User: This site on the tRNA intron endonuclease catalytic domain-containing protein from Acidianus mixes oily helical surfaces with polar side chains and exposed loop backbone. How can a nanobody cover the former while satisfying the latter?

Target: MTETKVEELLTKIMSSKISEKDLQELQAIYSNDKNFWNKISVVIDLRLRSKKAKISSKVDNLIYLYDSSGKVIGIVIIYNENEPLKINEIFKFIEIAKSSNVDAYLAIIDKYGDITYYNLSEVSLSKG

Starting nanobody: EVQLVESGGGLVQAGGSLRLSCVASGIGLHMIALAWYRQPPGNERDWVATIITKVPPTADSVKGRFTVSRDNAKNTLYLQMNSLEPEDTATYYCWDYVQWIWGQGTLVTVSS

Backbone model:
């Protein structure tokens, strides 16, 4: 499965045990998913912050956050710095997080791989 | 059109140090995933080190001696090479995993 392969490669990157063949496999995945390196960058950054994070196989540009028991405790949606924010999608994302009792985060990544996180769970629903 | 330009190569004595630079420029520039490769005389290109965001995996043959780093303000990837050995003699290339491009290379010669 692609999800299992990506997780194996991420583990090798983080432990400095990745080989040239592994890097070629990552590169091949990118040729079919132009958002792949952004997703990898966000997951790596979250893991460096001691978060249990995994790329969603079901929803594009989504990262799951887990607690020690394997329960999902948060979701992260990824946007590029130069990508227009789709406000209706963000509100739907916040509603899903609330109905699922998980935290919602927005990650904005630039061309250098630098990431800014916004905690959307504490965003006031000041539309009214 | 993205370009990668390596510099900093030259002749150095065994045991010495050298820092290579790879300057990225052009429209569509990304600095997310970059690598150093090297091509010893008469041989194929070998992977040396990669930086993916802030994680710098390094080939076993150069671990502890070579360090990759990045300066985003200068769009520059660095390779710090310490404790150089004659076996490190090669043309060193910068590679961009996002754009699938090579630089032109910079020659490093390590004399005994």
């Amino acid at each position: 499965m692609t999800e299992t392969k990506v997780e194996e490669l991420l583990t090798k990157i983080m432990s400095s045990k990745i080989s040239e063949k592994d890097l070629q496999e990552l590169q091949a995945i990118y040729s079919n998913d132009k958002n792949f390196w952004n997703k990898i960058s966000v997951v790596i950054d979250l893991r460096l912050r001691s978060k249990k994070a995994k790329i969603s196989s079901k929803v594009d540009n989504l990262i799951y956050l887990y607690d020690s028991s394997g329960k999902v405790i948060g979701i992260v949606i990824i946007y590029n710095e130069n990508e227009p924010l789709k406000i209706n999608e963000i509100f739907k994302f916040i509603e899903i997080a609330k109905s699922s009792n998980v935290d919602a985060y927005l990650a904005i990544i630039d061309k250098y791989g630098d990431i800014t996180y916004y905690n959307l769970s504490e965003v006031s629903l000041s539309k009214g | 059109e993205v370009q990668l330009v390596e510099s900093g190569g030259g002749l150095v004595q065994a045991g010495g140090s050298l820092r290579l630079s790879c300057v990225a420029s052009g429209i569509g520039l990304h600095m997310i995933a970059l690598a150093w490769y090297r091509q010893p005389p008469g041989n194929e290109r070998d992977w040396v080190a990669t930086i993916i965001t802030k994680v710098p995996p390094t080939a076993d043959s150069v671990k502890g001696r070579f360090t990759v780093s990045r300066d985003n303000a200068k769009n520059t990837l660095y390779l710090q090479m310490n404790s150089l050995e004659p076996e490190d003699t090669a043309t060193y290339y910068c590679w961009d995993y996002v754009q699938w491009i090579w630089g032109q290379g910079t020659l490093v010669t390590v004399s005994s």

Expert: Every structure and binding outcome here is a computational prediction, not a measurement. Numbering runs sequentially along each chain, without an antibody scheme. Initially, the binder's CDR1 loop lies against target Lys111 and Tyr112, CDR2 against Ile13, Ile18, Trp37 and Ser41, and CDR3 against Gln27 and Trp37.

User: What's V55I+Y97V likely to do to binding?

Expert: Likely nothing, so the starting design stays. In CDR2, Ile55 reaches target Met14 and Ile44 as well as Ile13. In CDR3, Val97 keeps tyrosine's contact with target Trp37 but loses Gln27. Gain and loss may cancel.

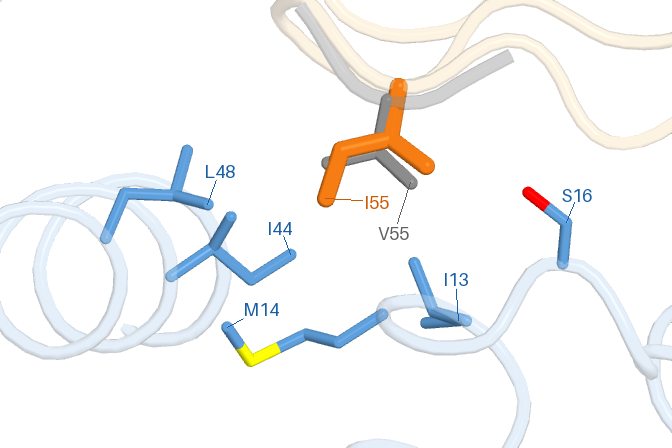
V55I near target Ile13, Met14 and Ile44, with the old side chain gray, the new one orange and target residues blue. In every panel, a dashed line is a polar contact in that particular model; the description keeps to bonds found in a majority of the models.

User: If H30E+V98W were the only difference, would binding remain the same?

Expert: No, it is predicted to decrease. Originally, binder His30 in CDR1 grazes target Lys111, and binder Val98 in CDR3 rests against target Trp37. The variant has no reliable pose, so contacts cannot explain the drop.

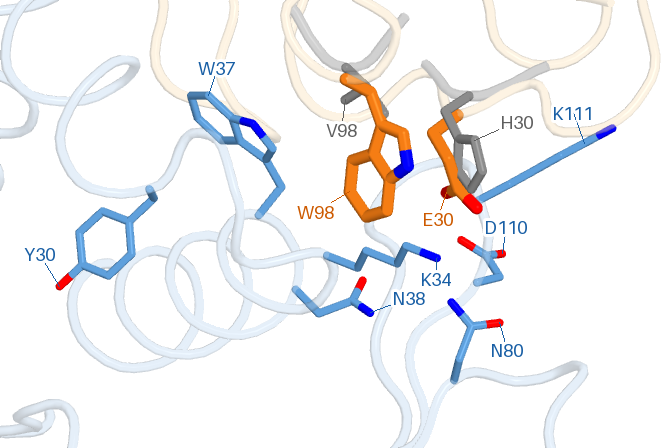
H30E+V98W near target Trp37, Asn80 and Lys111.

User: Say whether M31E raises binding.

Expert: It doesn't; it lowers predicted binding. Met31 in CDR1 lies against target Tyr112 and shares a backbone hydrogen bond with Lys111. Glutamate's placement is uncertain, but its charge plausibly suits that aromatic neighbor less well.

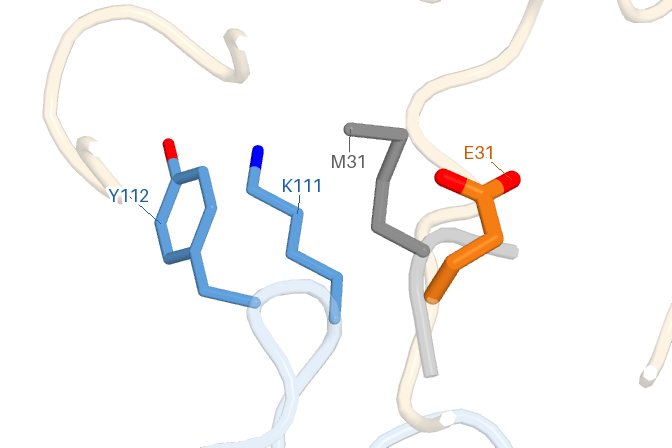
M31E beside target Lys111 and Tyr112.

User: Assuming I32E+I52V+K54S were built, would it beat the starting design?

Expert: Probably not; it is predicted to fall far short. Binder Ile52 sits against target Ile13 and Trp37, while binder Ile32 and Lys54 only skim the surface. Shortening Ile52 might cost hydrophobic contact, but without a dependable pose the cause is unresolved.

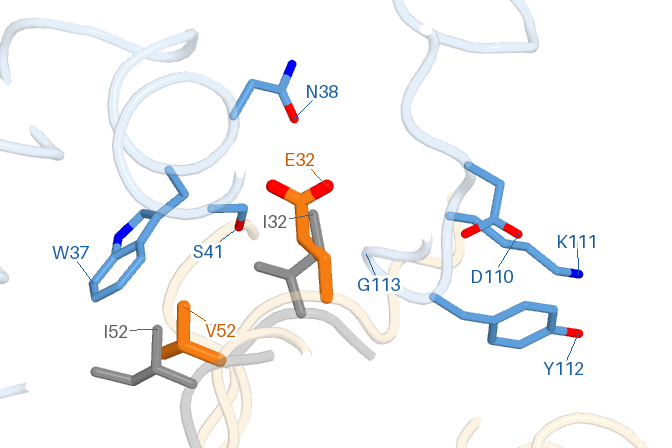
I32E+I52V near target Trp37, Asn38 and Ser41.

User: Is L29K+Y97F a weaker or stronger partner?

Expert: Weaker, the predictions suggest. Binder Leu29 only brushes target Lys111, and binder Tyr97 meets target Gln27 and Trp37. The variant cannot be placed confidently, so neither the added charge nor the missing hydroxyl can be blamed.

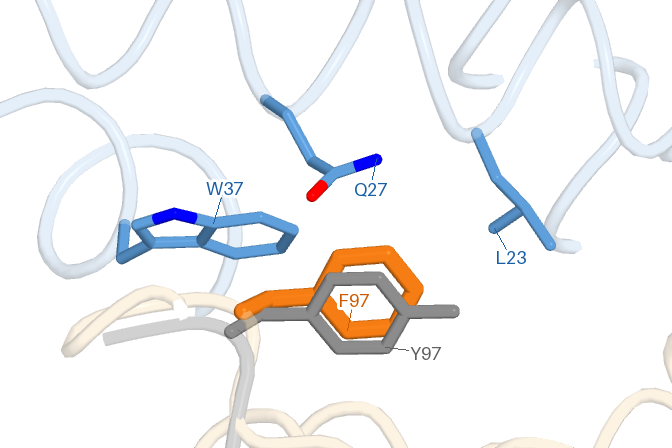
Y97F near target Leu23, Gln27 and Trp37.

User: Does V55F weaken binding?

Expert: No, it strengthens predicted binding, giving the best design so far. Binder Val55 contacts only target Ile13, whereas phenylalanine spans Ile13, Met14, Ile44 and Leu48. The larger ring probably shields more of this oily helical patch from water.

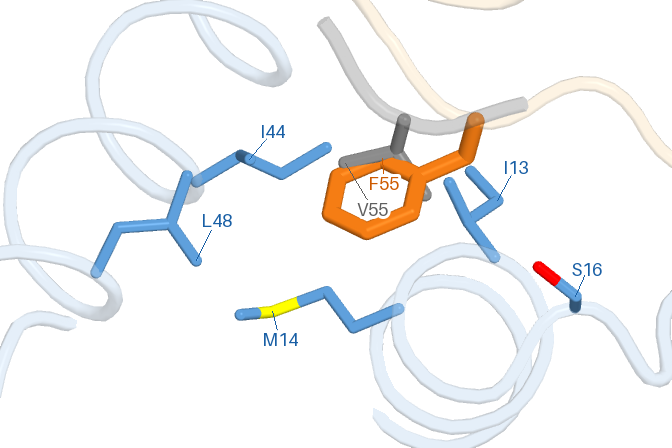
V55F among target Ile13, Met14, Ile44 and Leu48.

User: What's I32V+Y97R likely to do on top of that?

Expert: Likely nothing, and it is not kept. Binder position 32 trades target Gly113 for Tyr112. Binder Arg97 retains tyrosine's current contacts with target Leu23 and Trp37 and adds a salt bridge to Glu20. Meanwhile, binder Trp100 loses target Gln27 and Tyr30, perhaps offsetting that gain.

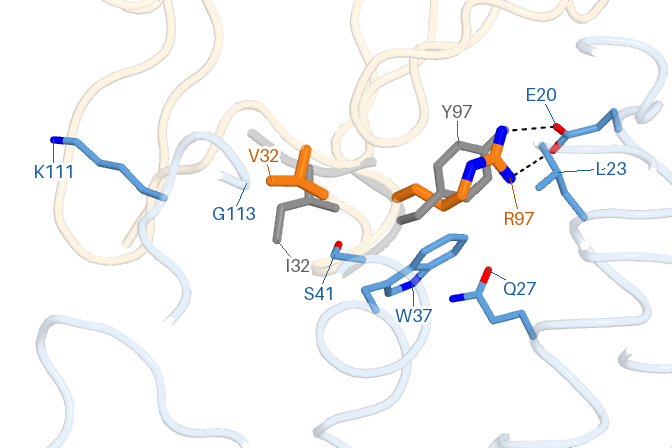
I32V+Y97R near target Glu20, Leu23, Trp37 and Gly113.

User: If P57S+V98Y were the only difference from the best design so far, would binding remain the same?

Expert: No, it is predicted to increase greatly, and both changes carry forward. In CDR2, Ser57 keeps proline's contact with target Ile18 and adds hydrogen bonds to the backbone of Ser16, Lys17 and Ile18. Unlike proline, serine can donate such bonds. Binder Tyr98 still touches target Trp37 and now hydrogen-bonds to Asn38 and Asn80. Either change could drive the gain.

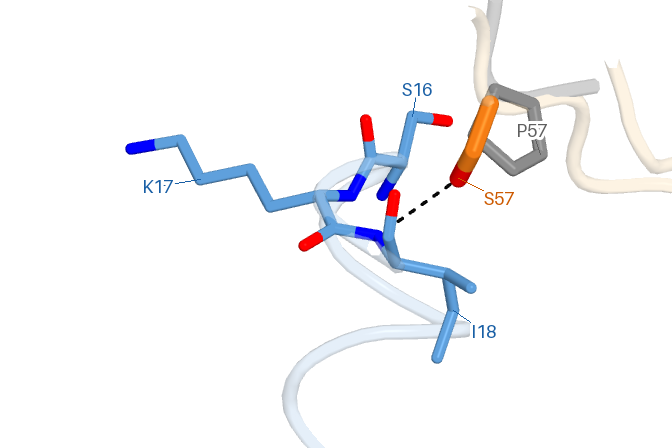
P57S beside target Ser16, Lys17 and Ile18.

User: Say whether L29V+I32K+W95H raises binding.

Expert: It does in the predictions, making this the best design so far. Where binder Ile32 touches target Gly113, lysine lies along Trp37, Asn38 and Ile109 and hydrogen-bonds to Asn38 and Asn80. Its hydrocarbon stem and polar tip seem suited to that mixed surface. Binder positions 29 and 95 make little contact before or after, but may still contribute.

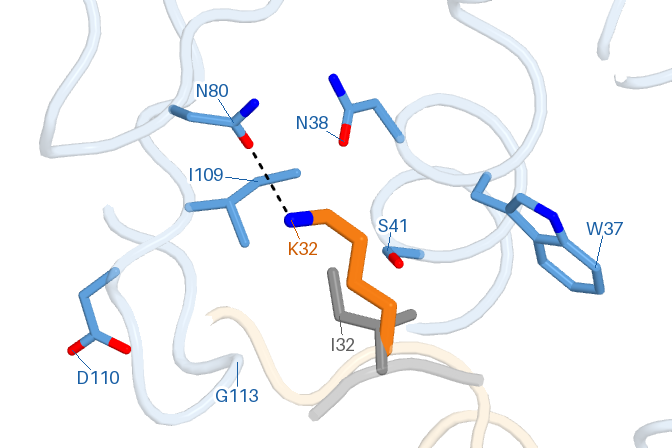
I32K among target Trp37, Asn38, Asn80 and Ile109.

User: Assuming T53R+Y97R+W100K were built, would it beat that design?

Expert: Probably not; it is expected to fall short. Binder Arg53 keeps threonine's contact with target Ser41 and forms a salt bridge with Asp45. Binder Arg97 pairs with target Glu20 but loses Trp37, and binder Lys100 scarcely reaches target Gln27, where tryptophan rests. The new charge pairs may not repay the lost aromatic contacts.

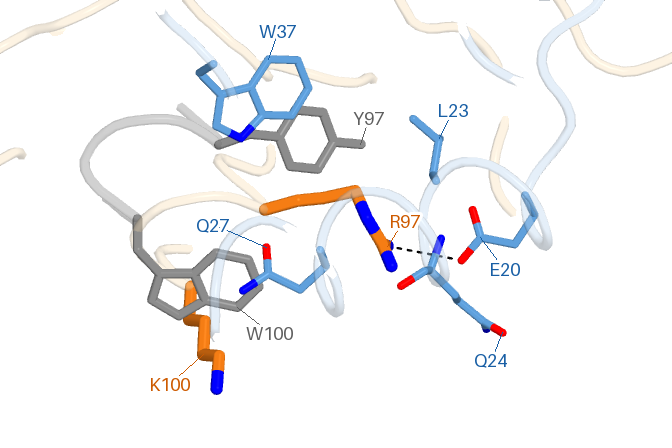
Y97R+W100K near target Glu20, Gln27 and Trp37.

User: Is H30N+T53R+Q99R a weaker or stronger partner?

Expert: Much weaker, as modelled. Binder His30 now touches target Asn80 and hydrogen-bonds to the Asp110 backbone; asparagine holds neither. Binder Arg53 adds target Ile44 and Gly113, while binder position 99 goes from no steady contact to grazing target Tyr30. Losing histidine is a plausible cause, though not isolated.

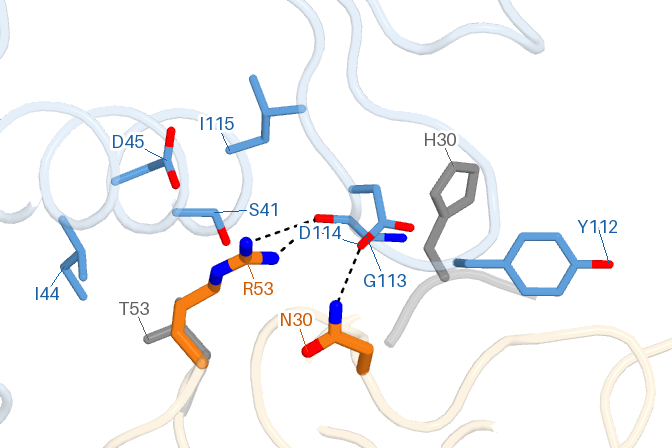
H30N+T53R with target Ser41, Ile44 and Gly113.

User: Does H30S+P56T weaken binding?

Expert: Yes, predicted binding falls sharply. Binder Thr56 preserves proline's backbone hydrogen bond to target Ser16. Binder Ser30, however, gives up target Asn80 and Asp110, and binder Lys32 loses target Trp37 and Asn38. Histidine may help seat CDR1, although removing proline could also loosen CDR2.

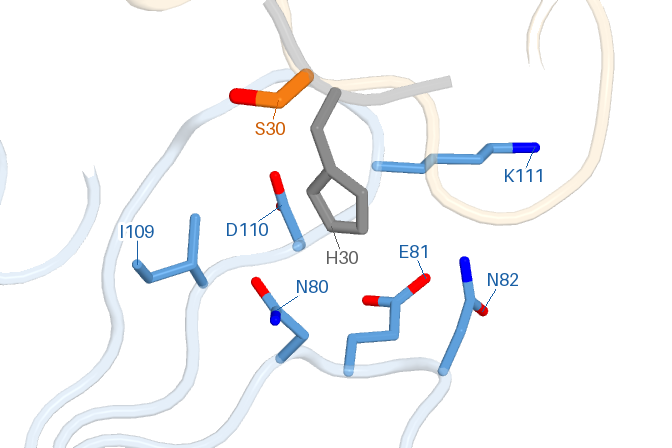
H30S near target Asn80, Asp110 and Lys111.

User: What's K32D+W100V likely to do to binding?

Expert: Likely nothing, so it is not kept. Binder Asp32 replaces lysine's network with a hydrogen bond to target Ser41. Binder Val100 has only a trace of tryptophan's contact with target Gln27, which binder Tyr97 picks up. Positive charge at position 32 thus appears dispensable here.

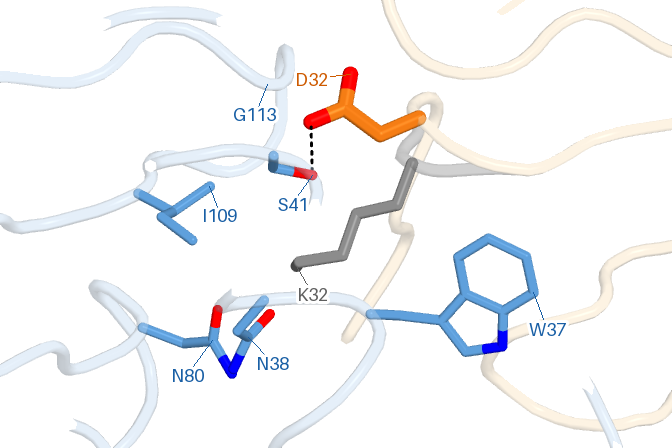
K32D near target Asn38, Ser41 and Asn80.

User: If K32R+A33Y+I52L were the only difference, would binding remain the same?

Expert: No, a large decrease is predicted. The pose shifts, and binder Arg32 holds none of lysine's contacts. Binder Tyr33 extends beyond alanine's contact with target Trp37 to Leu23 and Leu26, while binder Leu52 trades target Trp37 for Ile44. Extra bulk may displace the binder, but no single change is isolated.

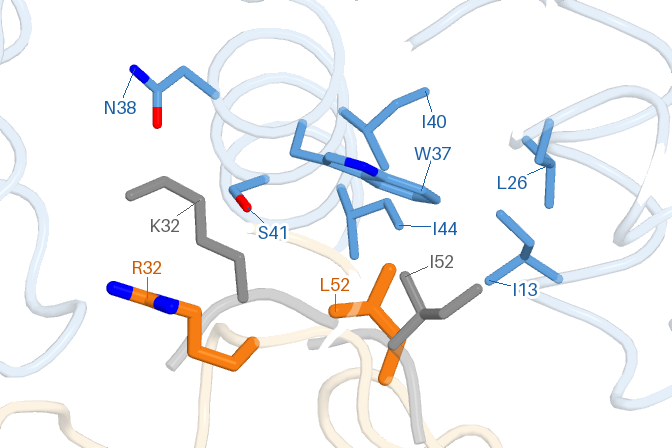
K32R+I52L near target Ile13, Trp37 and Ile44.

User: Say whether F55I raises binding.

Expert: It doesn't; computed binding drops steeply. Binder Ile55 keeps target Ile13 and Met14 but loses Ile44 and Leu48, and some CDR1 contacts also slip. This single change suggests that hydrophobicity alone is insufficient: the side chain must span the patch.

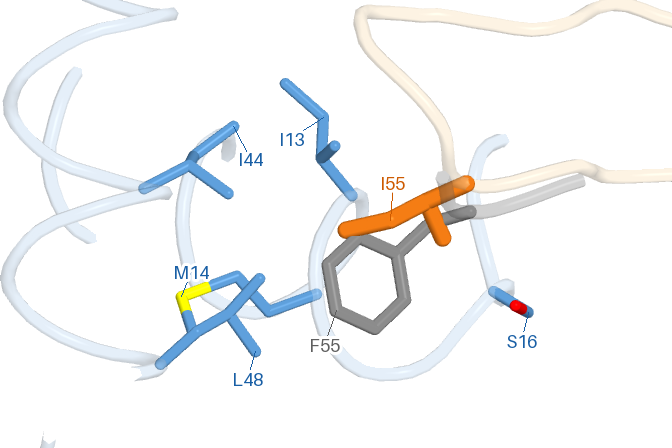
F55I among target Ile13, Met14, Ile44 and Leu48.

User: Assuming Y97E+Y98S were built, would it beat the best design so far?

Expert: Probably not; they are predicted to be even, so the tyrosines stay. Binder Glu97 loses target Leu23 but hydrogen-bonds to Gln27. Binder Ser98 loses target Asn80 but retains the backbone hydrogen bond to Tyr30. Both still touch target Trp37, so neither ring seems essential.

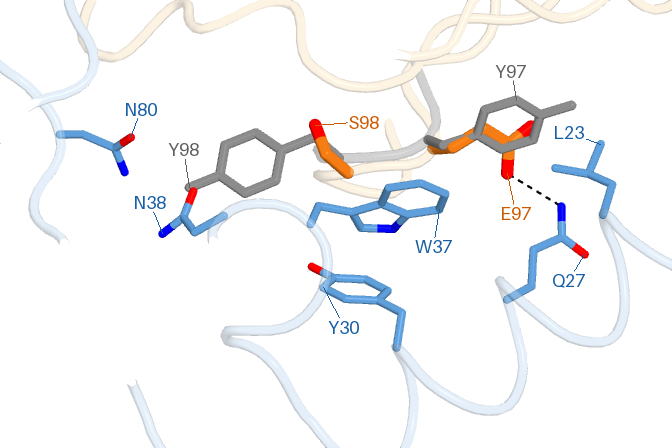
Y97E+Y98S near target Gln27, Tyr30 and Trp37.

User: Which design is best overall?

Expert: The one carrying L29V+I32K+V55F+P57S+W95H+V98Y, which has a confidently modelled interface and far better predicted binding than the start.

Final nanobody: EVQLVESGGGLVQAGGSLRLSCVASGIGVHMKALAWYRQPPGNERDWVATIITKFPSTADSVKGRFTVSRDNAKNTLYLQMNSLEPEDTATYYCHDYYQWIWGQGTLVTVSS

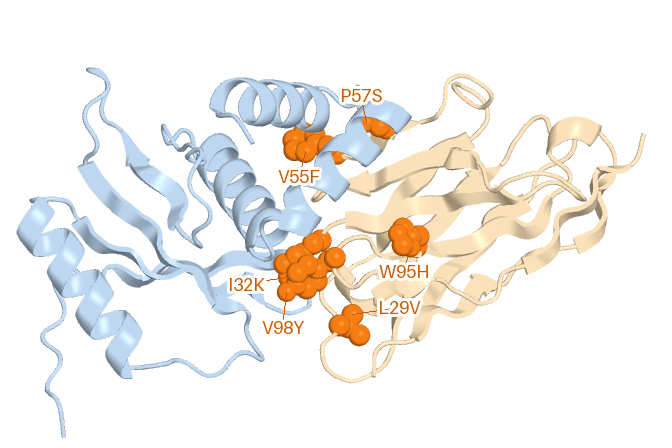
The final complex, with the target pale blue, the binder pale orange and side chains that differ from the start as orange spheres.

User: What does this target want from a binder?

Expert: The predictions most clearly favor a large aromatic residue at binder position 55, covering target Ile13, Met14, Ile44 and Leu48. With less certainty, because the changes come in groups, they favor a small hydrogen-bond donor at binder position 57 facing the target's Ser16 to Ile18 backbone, and binder His30 against target Asn80 and Asp110.

Around target Trp37, they favor keeping the binder's compact Ala33 and hydrophobic Ile52. Binder positions 32, 97 and 98 accept some quite different side chains, although variants containing Glu32 or Arg32 fare poorly.

They argue against shrinking binder Phe55, replacing His30 or putting glutamate at position 31. They also give little reason to chase salt bridges, since no variant that gains one improves predicted binding.